# Reshaping a nanobody against a bacterial response regulator

The target is a bacterial response regulator receiver domain-containing protein: MPIRQKIVAVVDDDRSMLKAIERLLGARGFRVEVSLSAEAFLASGASEYADCLLLDIQLGQMSGLELRRQLAKCGCTIPVIFITAVDAESTRQEALKAGCAGFLRKPFPSHLLFAAIQKALG

The starting binder is a nanobody: QVQLQESGGGLVQAGGSLRLSCTTSGFTYSIDISSWFRQAPGEEREFVGRILSVNGETRYADSVKGRFTISRDNAKNTFYLQMNSLKTEDTAVYYCAALVIKIIERYWGQGTQVTVSS

This is the structural model for those sequences.
Amino acid sequence: MPIRQKIVAVVDDDRSMLKAIERLLGARGFRVEVSLSAEAFLASGASEYADCLLLDIQLGQMSGLELRRQLAKCGCTIPVIFITAVDAESTRQEALKAGCAGFLRKPFPSHLLFAAIQKALG
Amino acid sequence: QVQLQESGGGLVQAGGSLRLSCTTSGFTYSIDISSWFRQAPGEEREFVGRILSVNGETRYADSVKGRFTISRDNAKNTFYLQMNSLKTEDTAVYYCAALVIKIIERYWGQGTQVTVSS
């Protein structure tokens, strides 16, 4: 069976961050699909086919933690890597309790992002 | 109660065509995303394609692009997978799925077997 190009969905309300991640992962051969909000991500249908989700915790209306919990309730099995500038231990504990394949604080070096994605993809 | 029912599976020769149907019932909220998945023996379930209710936009897995088409008939509460130029590697159990974004709930059909013989 041929190896398919992996699709990484990225949800972050910062356009500059989305562009940076898109360039970084695109250079590594990933197909990247970006959304500015949890709602836009759901409406795109990417939850049906993405191989991995990079998810900012601090989003506008629906937080990334709430999106993760709702994806779990609907049986979506996409591995989730949280990315965030938030430096509160309670937020980290909530992310771990919700279940995640990784957790990265902004700013992060690119090799940590690649490692987290490779671990999430298995 | 919510139900999705696939139909149209069967045995077909390579190069042939088959049309699957997914009839939906019991939904209290509008379906936002209608999808097809498949699972071959010993493999994980894989995405085949989806259609968005809001604008009819479709997306397909690379392995079926150009050969498979998803469509919808709202009057019949049914969506379809038209499969053309079938290959033996398309042999799988095909599942339809529906996502209701308002409550973030996904529903699955029971599956229908498609077997493509050489």

The site centres on target residues Leu42 to Tyr49, a largely helical stretch, with Arg31, Glu33 and Gln70 nearby. Target Glu48 meets binder Ser35, Phe37, Phe47 and Arg106, while the binder's third variable loop, CDR3, covers target Leu42. Numbering is sequential along each chain, without an antibody scheme. Every structure and effect described here is computed, not measured.

## Round 1: I104N+R106S

Problem: Evaluate I104N+R106S: better binder, worse binder, or equivalent?

Solution: A far worse binder, by prediction. In the starting CDR3, Ile104 rests against target Leu42 and Gln70, and Arg106 forms a salt bridge with target Glu48. The variant cannot be placed reliably, plausibly because it gives up both hydrophobic packing and a charge pair. The start remains the running best.

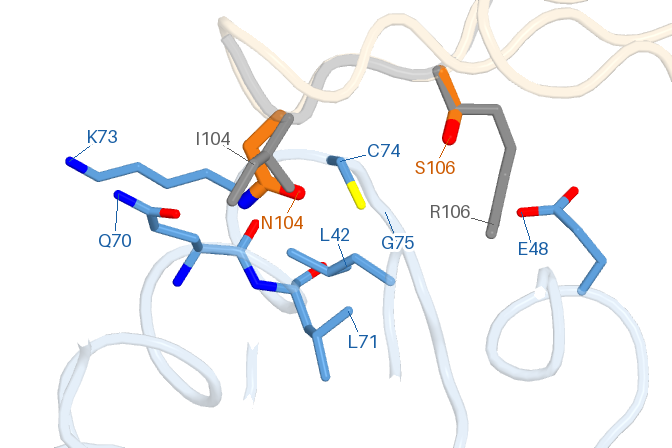
I104N+R106S overlaid on the earlier pose near target Leu42, Glu48 and Gln70, with old side chains gray, new ones orange and target residues blue. Dashes in these pictures mark polar contacts in a single prediction; the description keeps to bonds found in a majority of the models.

## Round 2: E57D

Problem: Estimate whether E57D improves, impairs, or maintains binding.

Solution: It likely improves predicted binding and is carried forward. The replacement shortens an acidic CDR2 side chain. Neither version touches the target consistently, so contacts do not explain the gain.

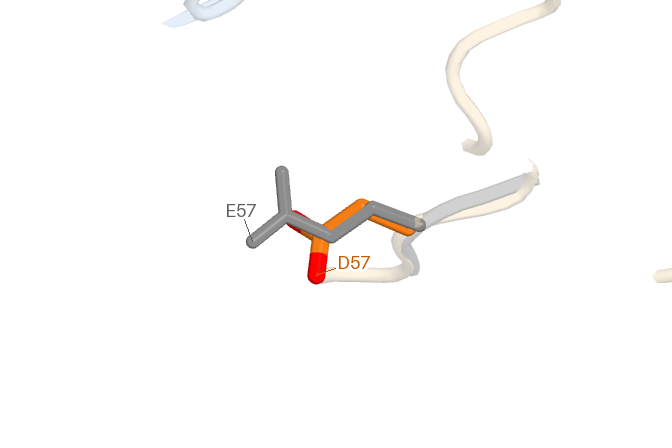
E57D, with no target residue close enough to draw.

## Round 3: R59I+I104Q

Problem: What does R59I+I104Q do to binding?

Solution: It greatly weakens predicted binding and is dropped. Binder Arg59, despite lying near the target's positive Arg31, pairs with target Glu33 and both packs against and hydrogen-bonds to target Tyr49. Isoleucine offers neither polar interaction, while glutamine at binder position 104 brings polarity beside target Leu42. Either could explain why no dependable binding arrangement emerges.

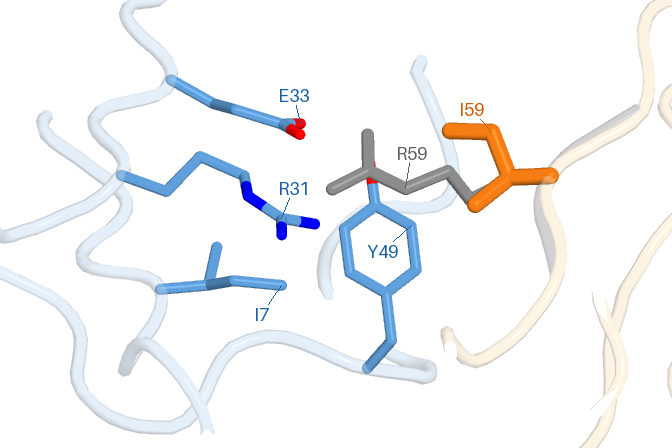
R59I overlaid on the earlier pose, near target Arg31, Glu33 and Tyr49.

## Round 4: S35Y+I104N

Problem: Does S35Y+I104N make the binder stick better to the target?

Solution: No, modelled binding is far worse, and the running best stands. Binder Ser35 hydrogen-bonds to target Glu48, where tyrosine may be too bulky. Binder Ile104 lies against target Leu42, Gln70 and Cys74, which asparagine may cover poorly. The variant's placement is uncertain, and the two effects cannot be separated.

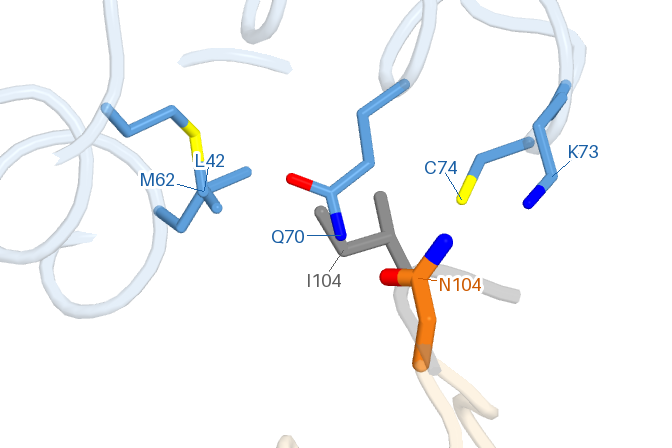
I104N near target Leu42, Gln70 and Cys74.

## Round 5: I101V

Problem: Is I101V bad news for binding?

Solution: Yes, predicted binding falls, and the variant is set aside. In CDR3, Ile101 touches target Leu42 and Ala43. Valine, one carbon smaller, retains only Leu42, suggesting that reach matters in this setting.

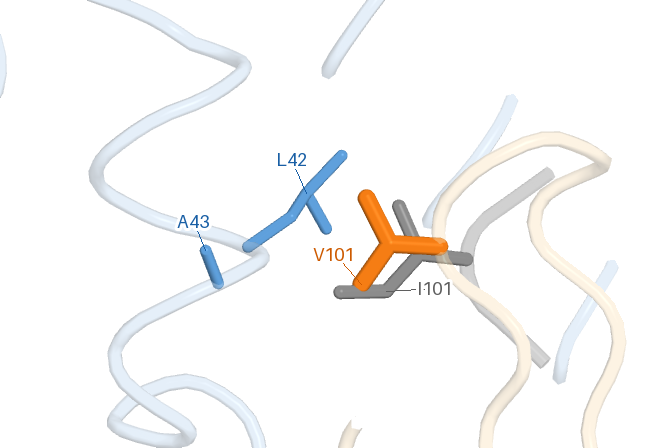
I101V beside target Leu42 and Ala43.

## Round 6: R106S

Problem: Evaluate R106S: better binder, worse binder, or equivalent?

Solution: A far worse binder is predicted, so Arg106 stays. Short, neutral serine cannot reproduce the salt bridge to target Glu48, and no convincing complex forms. This replacement alone could therefore account for round 1.

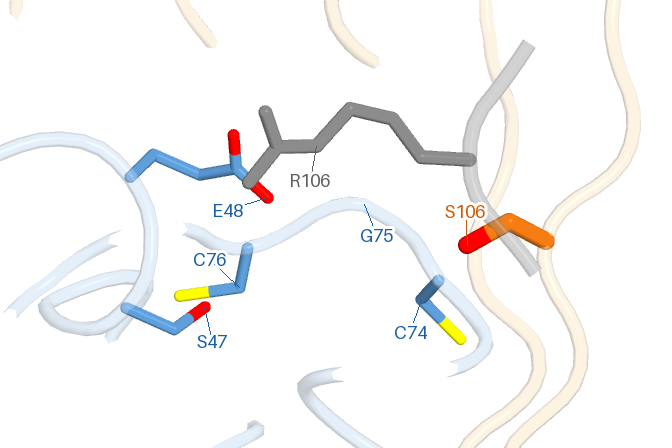
R106S near target Ser47, Glu48 and Cys74.

## Round 7: L99I

Problem: Estimate whether L99I improves, impairs, or maintains binding.

Solution: It is expected to impair binding and is not kept. CDR3 Leu99 only grazes target Ser47 and Glu48. Isoleucine settles against Glu48, but elsewhere binder Asp62 loses its salt bridge with target Arg31. The altered branching may shift how the nanobody sits.

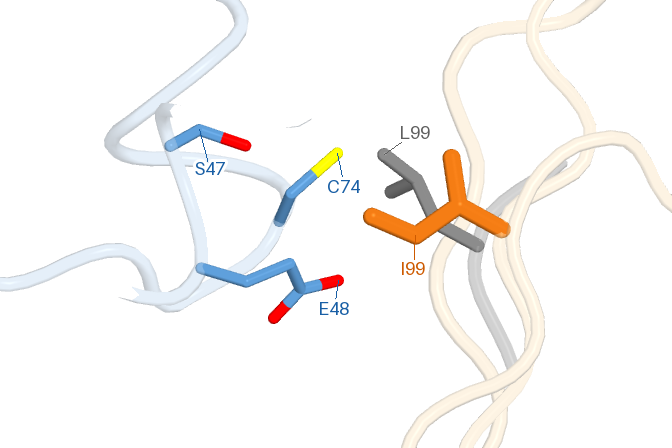
L99I near target Ser47, Glu48 and Cys74.

## Round 8: I33V+K102P

Problem: What does I33V+K102P do to binding?

Solution: It weakens computed binding, leaving the running best unchanged. Binder position 33 touches target Gly45 with either side chain, and binder position 102 has no lasting contact either way. Contacts leave the loss unexplained, although proline might constrain CDR3 unfavorably.

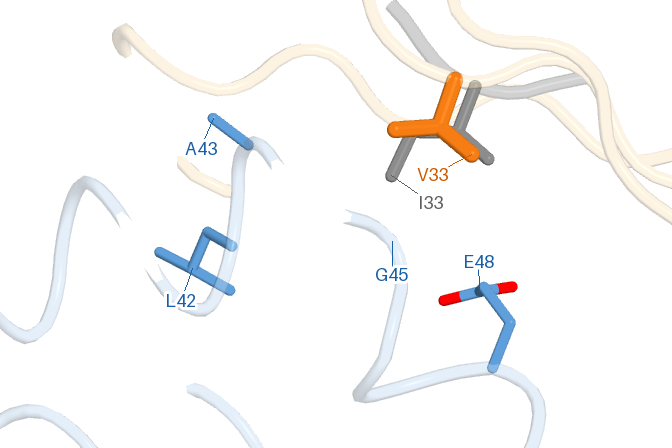
I33V near target Gly45 and Glu48.

## Round 9: L52F+R59N

Problem: In your view, does L52F+R59N help the binder stick?

Solution: No, predicted binding drops sharply, and both CDR2 replacements are discarded. Binder Leu52 sits against target Ser44, where phenylalanine could crowd. Asparagine at binder position 59 lacks arginine's charge and reach toward target Glu33. With no trustworthy pose for the variant, either explanation remains possible.

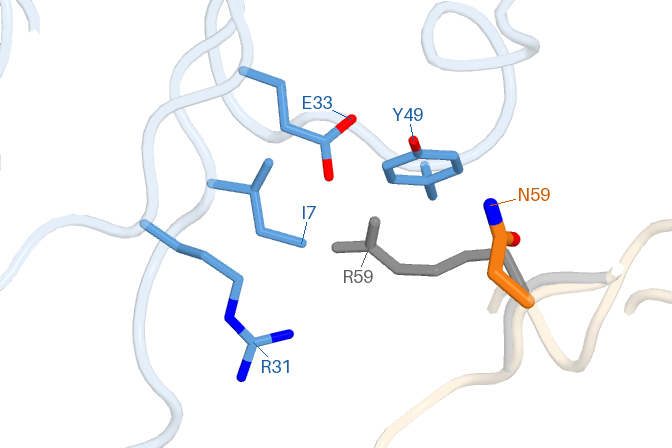
R59N overlaid on the earlier pose, near target Arg31, Glu33 and Tyr49.

## Round 10: I33V+I101V

Problem: Would I33V+I101V be bad news for binding?

Solution: No, the prediction is good news, and this becomes the running best. Binder Val33 keeps the contact with target Gly45, and binder Val101 touches both target Leu42 and Ala43. Binder Ile104 also gains packing against target Met62.

Since I101V alone loses ground in round 5, Val33 helps when Val101 is present. Perhaps trimming both side chains lets the loops settle closer to the target.

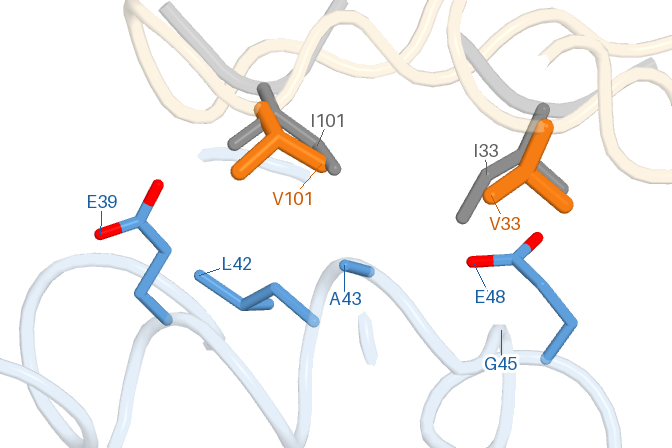
I33V+I101V near target Leu42, Ala43 and Gly45.

## Round 11: L99F+E105K

Problem: Evaluate L99F+E105K: better binder, worse binder, or equivalent?

Solution: A better binder, as modelled, and both replacements are kept. Binder Phe99 turns leucine's glancing touch on target Leu42 into hydrophobic packing. Binder position 105 gives up a salt bridge with target Lys73, and the new lysine merely brushes target Cys74.

Hydrogen bonds also return from binder Ser35 to target Glu48 and from binder Arg59 to target Tyr49. Better seating may outweigh the lost bridge, but neither replacement can be credited alone.

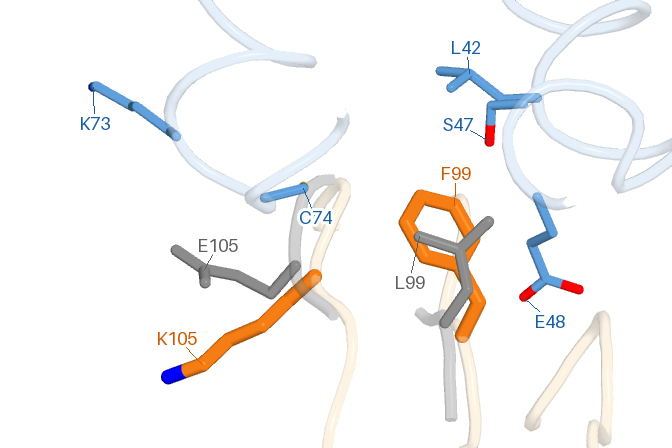
L99F+E105K near target Leu42, Lys73 and Cys74.

## Round 12: V33I+V101I

Problem: Estimate whether V33I+V101I improves, impairs, or maintains binding.

Solution: It is predicted to impair binding, so the valines stay. The restored isoleucines touch the same target residues, Gly45, Leu42 and Ala43, but binder Arg59 loses its hydrogen bond to target Tyr49. This fits the idea that the smaller pair seats the nanobody better.

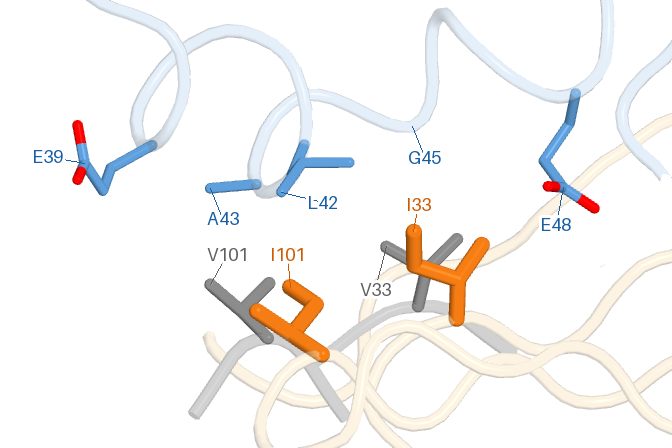
V33I+V101I near target Leu42, Ala43 and Gly45.

## Round 13: R50Y

Problem: What does R50Y do to binding?

Solution: It severely weakens modelled binding and is rejected. In CDR2, Arg50 hydrogen-bonds to the backbone of target Ser44. The tyrosine variant finds no well-defined placement, perhaps because a rigid ring cannot fit where flexible arginine does.

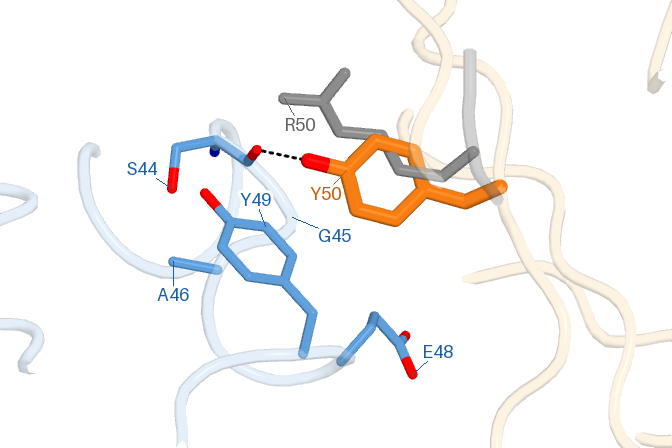
R50Y near target Ser44, Gly45 and Glu48.

## Round 14: D32N+R50N

Problem: Does D32N+R50N make the nanobody stick better?

Solution: Yes, predicted binding improves, giving a new running best. Binder Asn50 trades arginine's bond to target Ser44 for hydrogen bonds to the target's Gly45 backbone and Glu48. Its compact amide appears to suit these polar groups. Binder position 32 makes no stable contact before or after, though removing its charge may contribute.

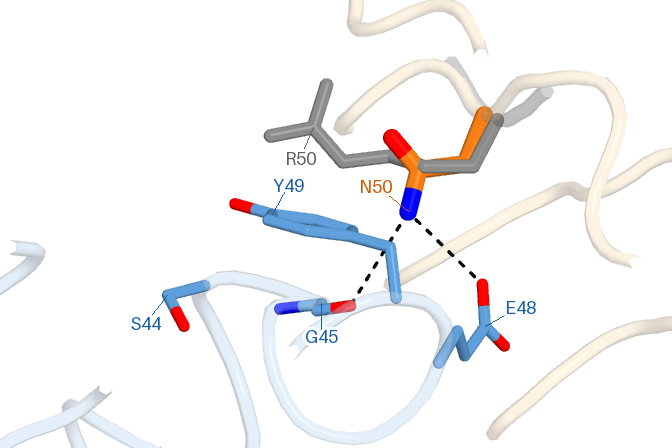
R50N near target Ser44, Gly45 and Glu48.

## Round 15: N50S

Problem: Is N50S bad news for binding?

Solution: Yes, computed binding weakens, and binder Asn50 is retained. Serine loses the hydrogen bonds to target Gly45 and Glu48, only skimming the latter. Polarity alone seems insufficient without the amide's reach.

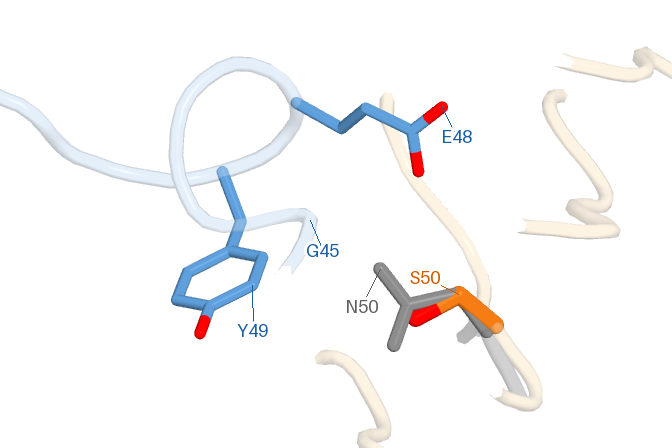
N50S near target Gly45, Glu48 and Tyr49.

## Round 16: N50H+I104H

Problem: Evaluate N50H+I104H: better binder, worse binder, or equivalent?

Solution: A far worse binder is expected, and neither replacement is kept. Histidine may misfit the hydrogen bonds of binder Asn50, and its polar ring may substitute poorly for binder Ile104 against target Leu42, Met62 and Gln70. The modelled complex is too uncertain to distinguish these causes.

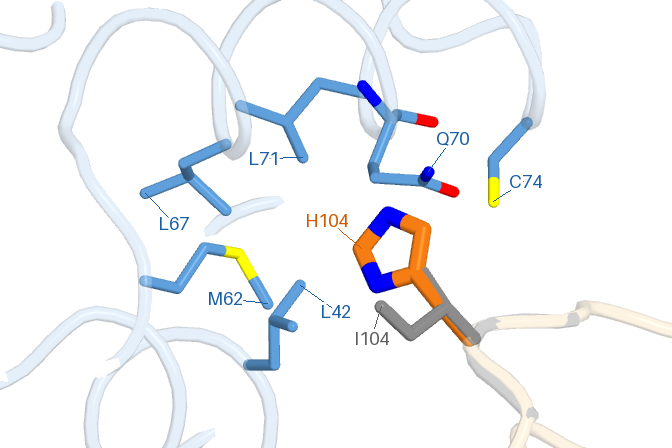
I104H overlaid on the earlier pose, near target Leu42, Met62 and Gln70.

## The resulting design

The overall best comes from round 14 and is predicted to bind far better than the start, with a confidently modelled interface. It carries D32N+I33V+R50N+E57D+L99F+I101V+E105K.

Its sequence is: QVQLQESGGGLVQAGGSLRLSCTTSGFTYSINVSSWFRQAPGEEREFVGNILSVNGDTRYADSVKGRFTISRDNAKNTFYLQMNSLKTEDTAVYYCAAFVVKIIKRYWGQGTQVTVSS

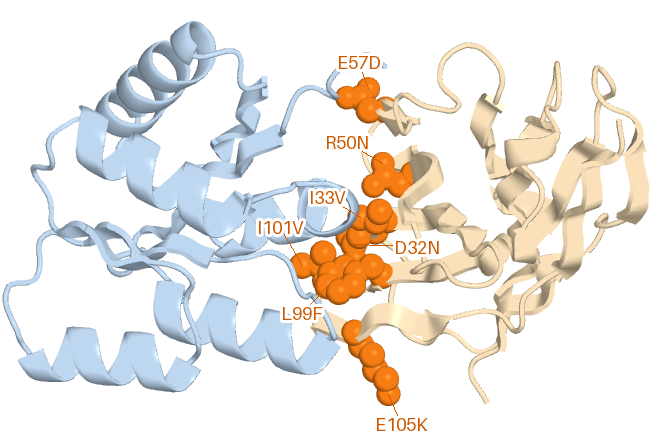
The final complex, with the target pale blue, the binder pale orange and side chains that differ from the start as orange spheres.

## What this target wants

The predictions favor surrounding target Glu48 with a positive charge from binder Arg106, hydrogen bonds from Ser35 and Asn50, and aromatic packing from Phe37 and Phe47. Binder Arg59 supplies a long, positive side chain for target Glu33 and Tyr49, while binder Leu52 covers target Ser44.

Around target Leu42, they favor hydrophobic binder residues: Phe99, Val101 and Ile104. Valines at binder positions 33 and 101 are best adopted together.

The clearest binder replacements to avoid are serine at 106 and tyrosine at 50, with smaller predicted penalties for serine at 50 and isoleucine at 99. Polar residues at 104 and loss of Arg59 also look risky, although both appear only alongside other replacements.